User: The target is acyl carrier protein from Bacillus: MSETISKKVRLIISDVAEMEIEQIDFNSDLIDDLGIDSMMTLEIVTELERTFHIKLEEEELQDITDVNSVIEVVSKKIK
The starting antibody Fv, numbered sequentially along each chain: VH: QVQLQESGGGLVNLGGSMTLSCVASGFSFDFREMSWVRQTPEKTLELVAAIDDEGENAYYPDTLKGRVTISRDNAKKTLYLQMSSLNFEDTALYYCARLNLKTYTFGYWGQGTTVTVSS VL: DIELTQSPPSLPVSLGDQVSISCRSSQSLLDSVGTNLLHWYLQKPGQSPKLVIYKASNRLSGVPDRFSGSGSGTDFTLKISRVAAEDLGLYFCSQSLQLPWTFGSGTKLEIK

Model: All structures and binding effects here are a model's predictions, presumably reasonable guesses, rather than measurements.

User: Heavy-chain F31 rests against target K7, L11 and I21, heavy-chain D53 pairs with K7, and light-chain V33 contacts target T46, E49 and R50. Would F to H at 31, D to A at 53 and V to L at 33 improve the binder?

Model: Probably not; predicted binding is far worse, with no reliable pose. Losing the salt bridge to K7 may contribute, but the mutations aren't separated.

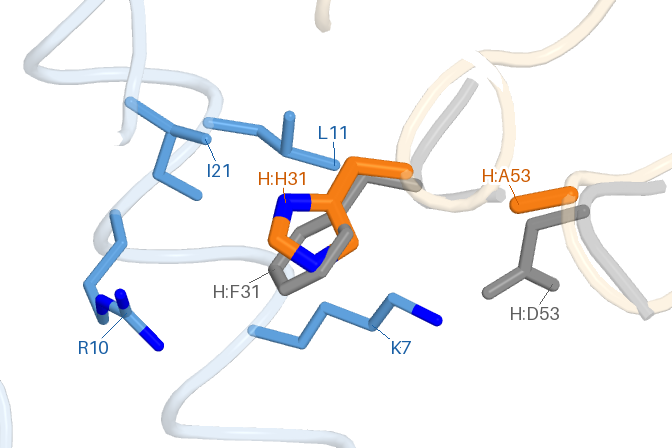
Heavy-chain F31H and D53A overlaid on the earlier pose, with old side chains gray, new ones orange and target K7, R10, L11 and I21 blue. The close-ups each come from a single predicted structure, whose polar contacts are dashed; only those that persist from model to model count as bonds in the text.

User: Heavy-chain L101 contacts target L11, I12 and D15, and heavy-chain Y104 lies against target R50. With L to H at 101 and Y to K at 104, how does affinity compare?

Model: Predicted affinity is much lower, and the pose is uncertain. Histidine may suit the hydrophobic patch poorly, and lysine could repel R50.

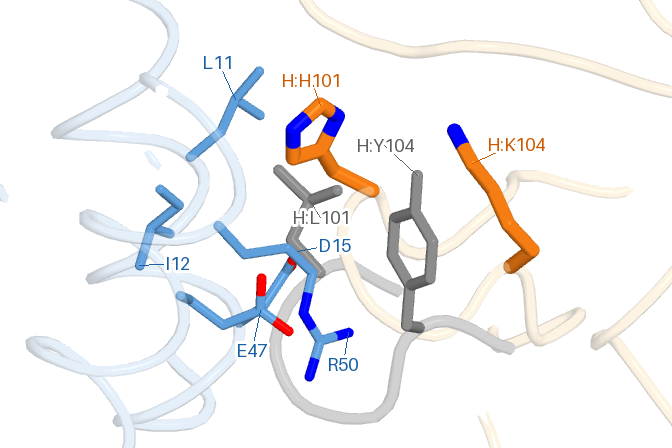
Heavy-chain L101H and Y104K with target L11, I12, D15 and R50.

User: Heavy-chain K102 contacts target D15 and V16 and pairs with E18; T103 has no steady partner. Are K to Y at 102 and T to I at 103 beneficial?

Model: No, they are predicted to be strongly detrimental. Y102 meets D15, V16 and E47, while I103 grazes E47 and R50. The salt bridge from 102 disappears and heavy-chain L101 loses packing, so this acidic area may prefer a positive charge.

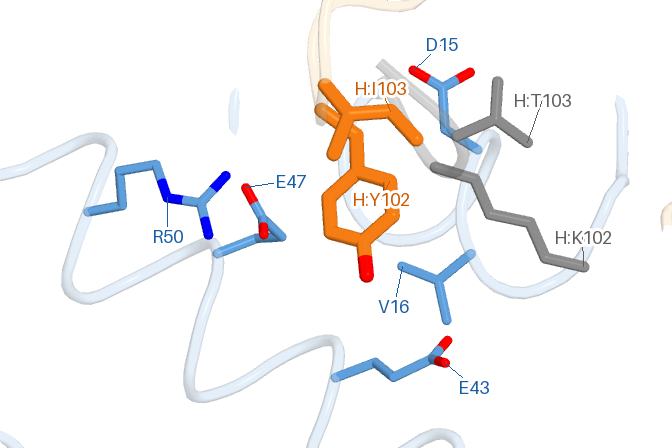
Heavy-chain K102Y and T103I near target D15, V16 and E47, with the old binder overlaid on the new pose.

User: Next come heavy-chain F to D at 31 and N to E at 100, plus light-chain N to R at 58. F31 contacts target K7, L11 and I21, N100 contacts D15, and N58 has no steady partner. Stronger or weaker?

Model: Much weaker in the prediction, with no dependable pose. Glutamate beside D15 could be repelled, though no single mutation can be blamed.

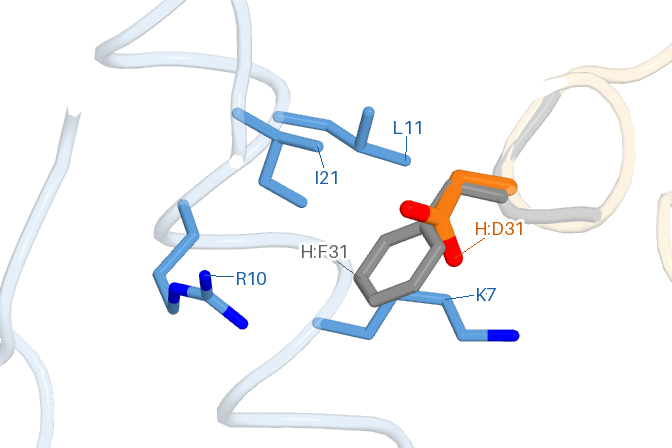
Heavy-chain F31D with target K7, R10, L11 and I21.

User: Is binding worse after only F to W at heavy-chain position 31, the ring against target K7, L11 and I21?

Model: No, it is predicted to bind better, making this the best design so far. W31 keeps those contacts and adds target R10, probably because its larger ring covers more of the helix.

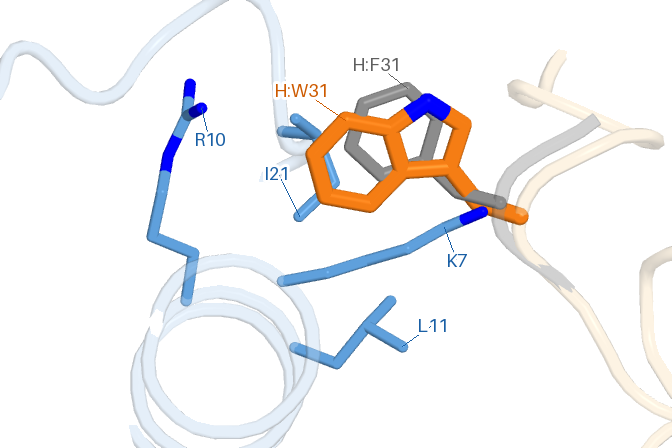
Heavy-chain F31W with target K7, R10, L11 and I21.

User: Heavy-chain D53 forms a salt bridge with target K7. Would D to N at position 53 improve the W31 design?

Model: Probably not; predicted binding is far worse. N53 hardly reaches K7. Asparagine is similar in size but neutral, so the charge appears to matter.

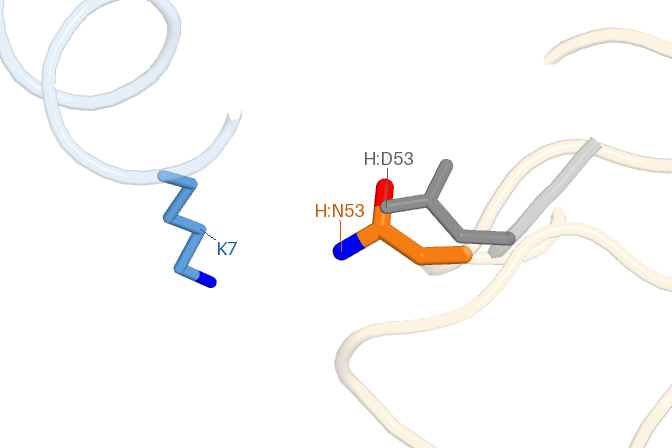
Heavy-chain D53N with target K7.

User: Heavy-chain G26 only brushes target E20. How does affinity compare with G to Y at position 26?

Model: Predicted affinity is roughly unchanged, so G26 stays. Tyrosine also just brushes E20, apparently too peripheral to help.

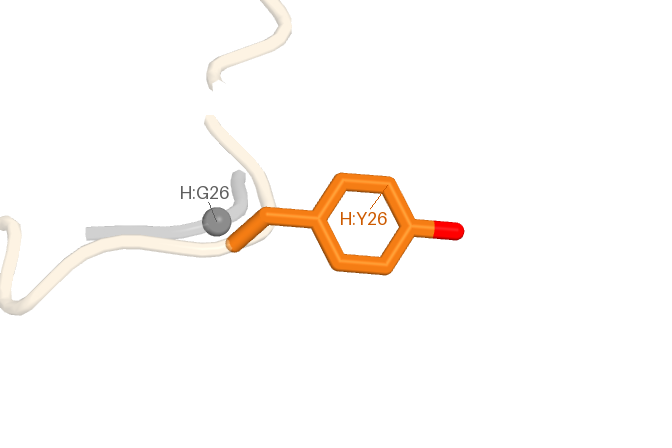
Heavy-chain G26Y, with no target residue close enough to draw.

User: Heavy-chain F27 grazes target E20, and L101 contacts L11, I12 and D15. Are F to W at 27 and L to I at 101 beneficial?

Model: No, the model finds them very harmful. W27 only skims E20 and E22. I101 keeps the backbone hydrogen bond to D15 but stops packing against it, and light-chain V33 loses its contacts. Isoleucine's branching may fit poorly, though W27 could also be responsible.

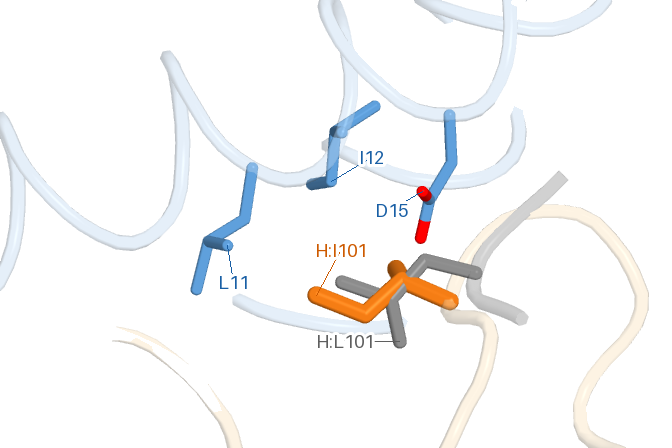
Heavy-chain L101I with target L11, I12 and D15.

User: Heavy-chain S28 hydrogen-bonds to target E22, heavy-chain D30 grazes K7, and light-chain L37 now contacts R50. Is a mutant with S to V at 28, D to N at 30 and L to K at 37 stronger or weaker?

Model: Far weaker as modelled, without a trustworthy pose. Valine lacks serine's hydroxyl and lysine brings positive charge near R50; either might hurt.

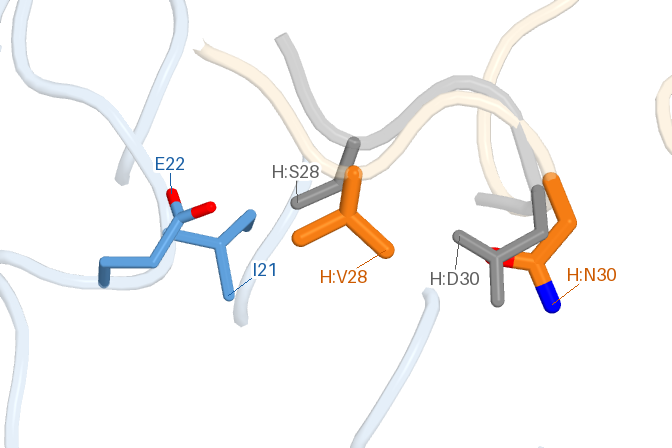
Heavy-chain S28V and D30N with target I21 and E22.

User: Besides the S28 bond to target E22, heavy-chain R98 now pairs with target D15, and light-chain D31 with R50. Is binding worse after S to G at 28, R to E at 98 and D to I at light-chain 31?

Model: Yes, much worse by prediction, and the pose is unresolved. The mutations remove side chains that complement the target's charges, which probably explains it.

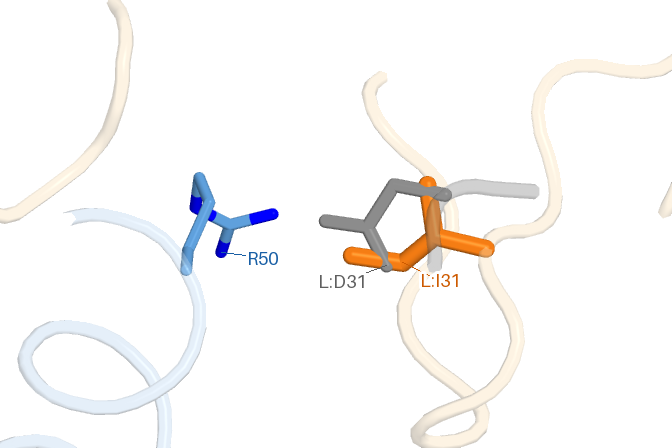
Light-chain D31I near target R50, overlaid on the earlier pose.

User: Heavy-chain L99 grazes target D15, while L101 contacts L11, I12 and D15. Would L to F at 99 and L to Y at 101 improve the binder?

Model: Probably, yes; predicted binding improves, and both join W31 in the best design so far. F99 has no steady target contact, and Y101 keeps leucine's partners and backbone hydrogen bond. Its ring may fill the patch better, but the contacts don't explain the gain.

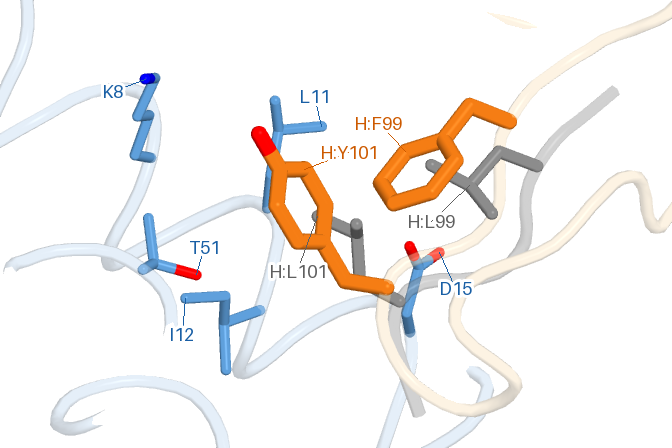
Heavy-chain L99F and L101Y with target K8, L11, I12, D15 and T51.

User: Heavy-chain W31 covers target K7, R10, L11 and I21, Y101 covers L11, I12 and D15, and K102 now pairs with E43. What happens to affinity with W to N at 31, Y to E at 101 and K to N at 102?

Model: Predicted affinity falls sharply, and no pose is convincing. Adding an acid beside D15 while removing a neighboring positive charge plausibly mismatches this surface.

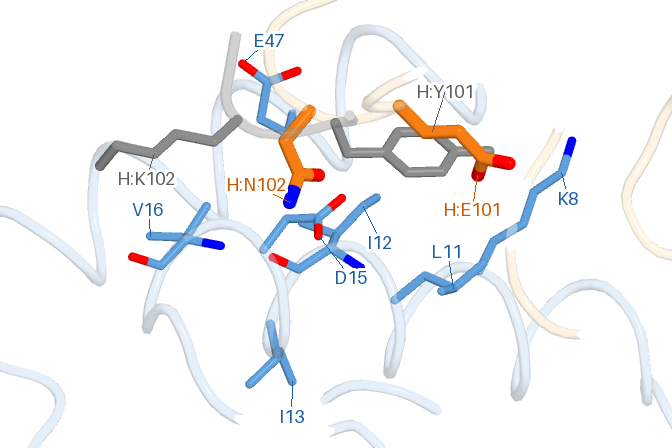
Heavy-chain Y101E and K102N overlaid on the earlier pose, near target L11, I12, D15 and V16.

User: Heavy-chain S28 hydrogen-bonds to target E22, and light-chain T35 to target R50. Are S to E at 28 and T to R at 35 beneficial?

Model: No, they are expected to be highly detrimental. E28 contacts I21 but sits near E22, and R35 contacts T46 but sits near R50. Both trade a hydrogen bond for likely repulsion.

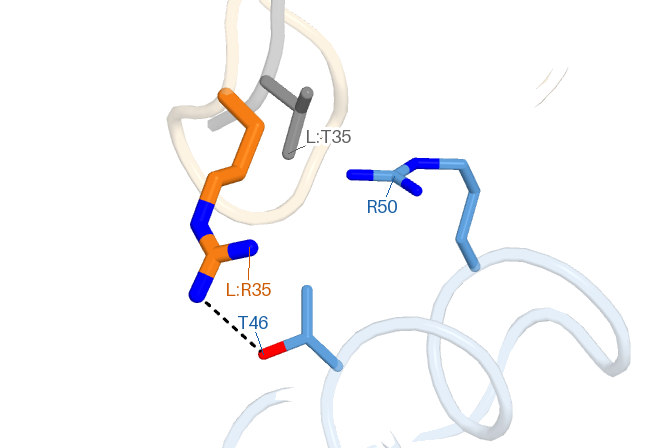
Light-chain T35R with target T46 and R50.

User: Light-chain D31 forms a salt bridge with target R50. Is D to N at position 31 stronger or weaker?

Model: Much weaker, the model predicts. N31 scarcely meets R50, and light-chain V33 loses T46, E49 and R50. The salt bridge seems to anchor this loop.

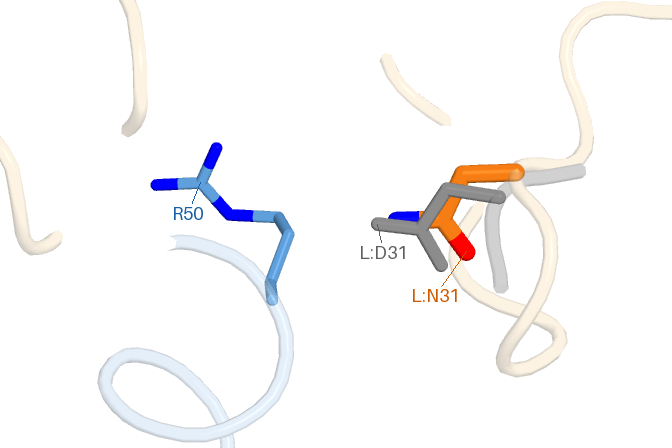
Light-chain D31N with target R50.

User: Heavy-chain K102 contacts target D15 and V16 and pairs with E43. Is binding worse after K to R at position 102?

Model: No, predicted binding is about the same, so K102 stays. Arginine bridges to both E18 and E43, but lysine may already supply the charge needed.

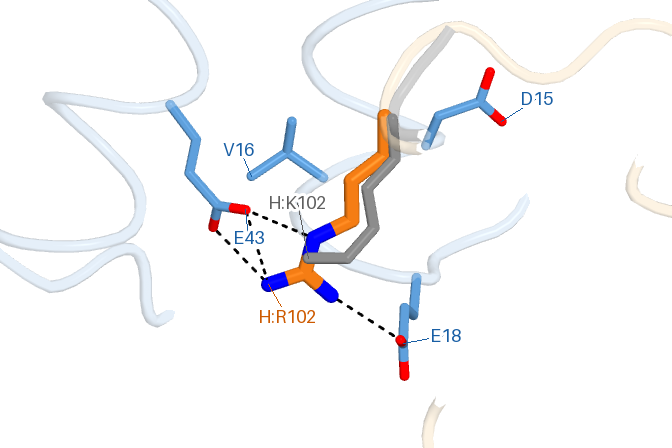
Heavy-chain K102R with target D15, V16, E18 and E43.

User: Heavy-chain W31 covers target K7, R10, L11 and I21, K102 pairs with E43, and T103 has no steady partner. Would W to D at 31, K to R at 102 and T to S at 103 improve the binder?

Model: Probably, yes; predicted binding improves, and all three are kept. D31 trades broad packing for a salt bridge with K7, R102 pairs with E18 and E43, and S103 has no steady contact. Heavy-chain R32 and R98 also gain bridges to target E20. Better charge matching may explain it, but R102 alone changes little, and D31 also appears in an earlier, much weaker mutant, so credit stays with the combination.

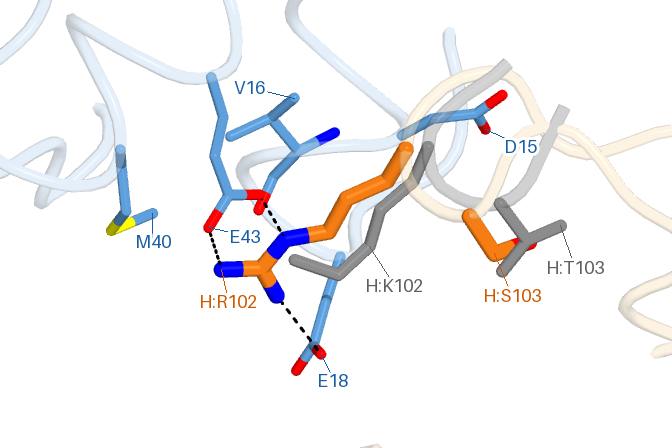
Heavy-chain K102R and T103S with target D15, V16, E18, M40 and E43.

User: Which design is best overall?

Model: This last one, predicted to bind far better than the start, with a confident interface. It carries heavy-chain D31, F99, Y101, R102 and S103: VH: QVQLQESGGGLVNLGGSMTLSCVASGFSFDDREMSWVRQTPEKTLELVAAIDDEGENAYYPDTLKGRVTISRDNAKKTLYLQMSSLNFEDTALYYCARFNYRSYTFGYWGQGTTVTVSS VL: DIELTQSPPSLPVSLGDQVSISCRSSQSLLDSVGTNLLHWYLQKPGQSPKLVIYKASNRLSGVPDRFSGSGSGTDFTLKISRVAAEDLGLYFCSQSLQLPWTFGSGTKLEIK

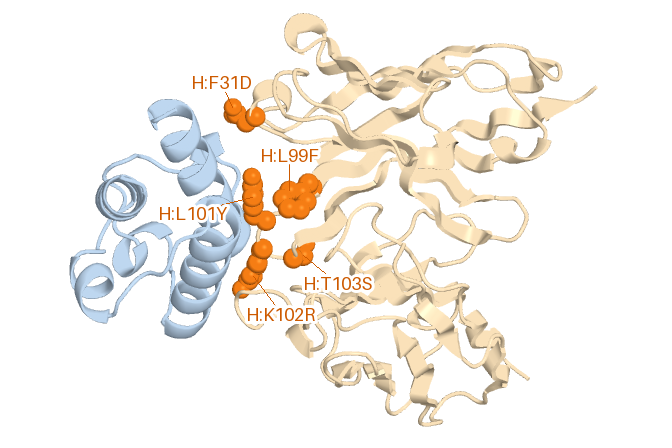
The final complex, target pale blue and binder pale orange, with side chains differing from the start as orange spheres.

User: What does this target want from a binder?

Model: The predictions favor acids at heavy-chain 53 and light-chain 31, facing target K7 and R50; even asparagine is costly at either. Between them, they favor positive side chains at heavy-chain 32, 98 and 102, facing target D15, E18, E20 and E43.

Heavy-chain 101 suits leucine or tyrosine against target L11 and I12, with its backbone bonded to D15. Heavy-chain 31 can use tryptophan for packing or, in the right combination, aspartate for pairing with K7. The favored designs also keep small polar residues at heavy-chain 28 and light-chain 35, with heavy-chain Y104 and light-chain V33 against R50.

The predictions argue against adding acids beside target D15 or E22, adding positive charges beside R50, or neutralizing the anchoring aspartates.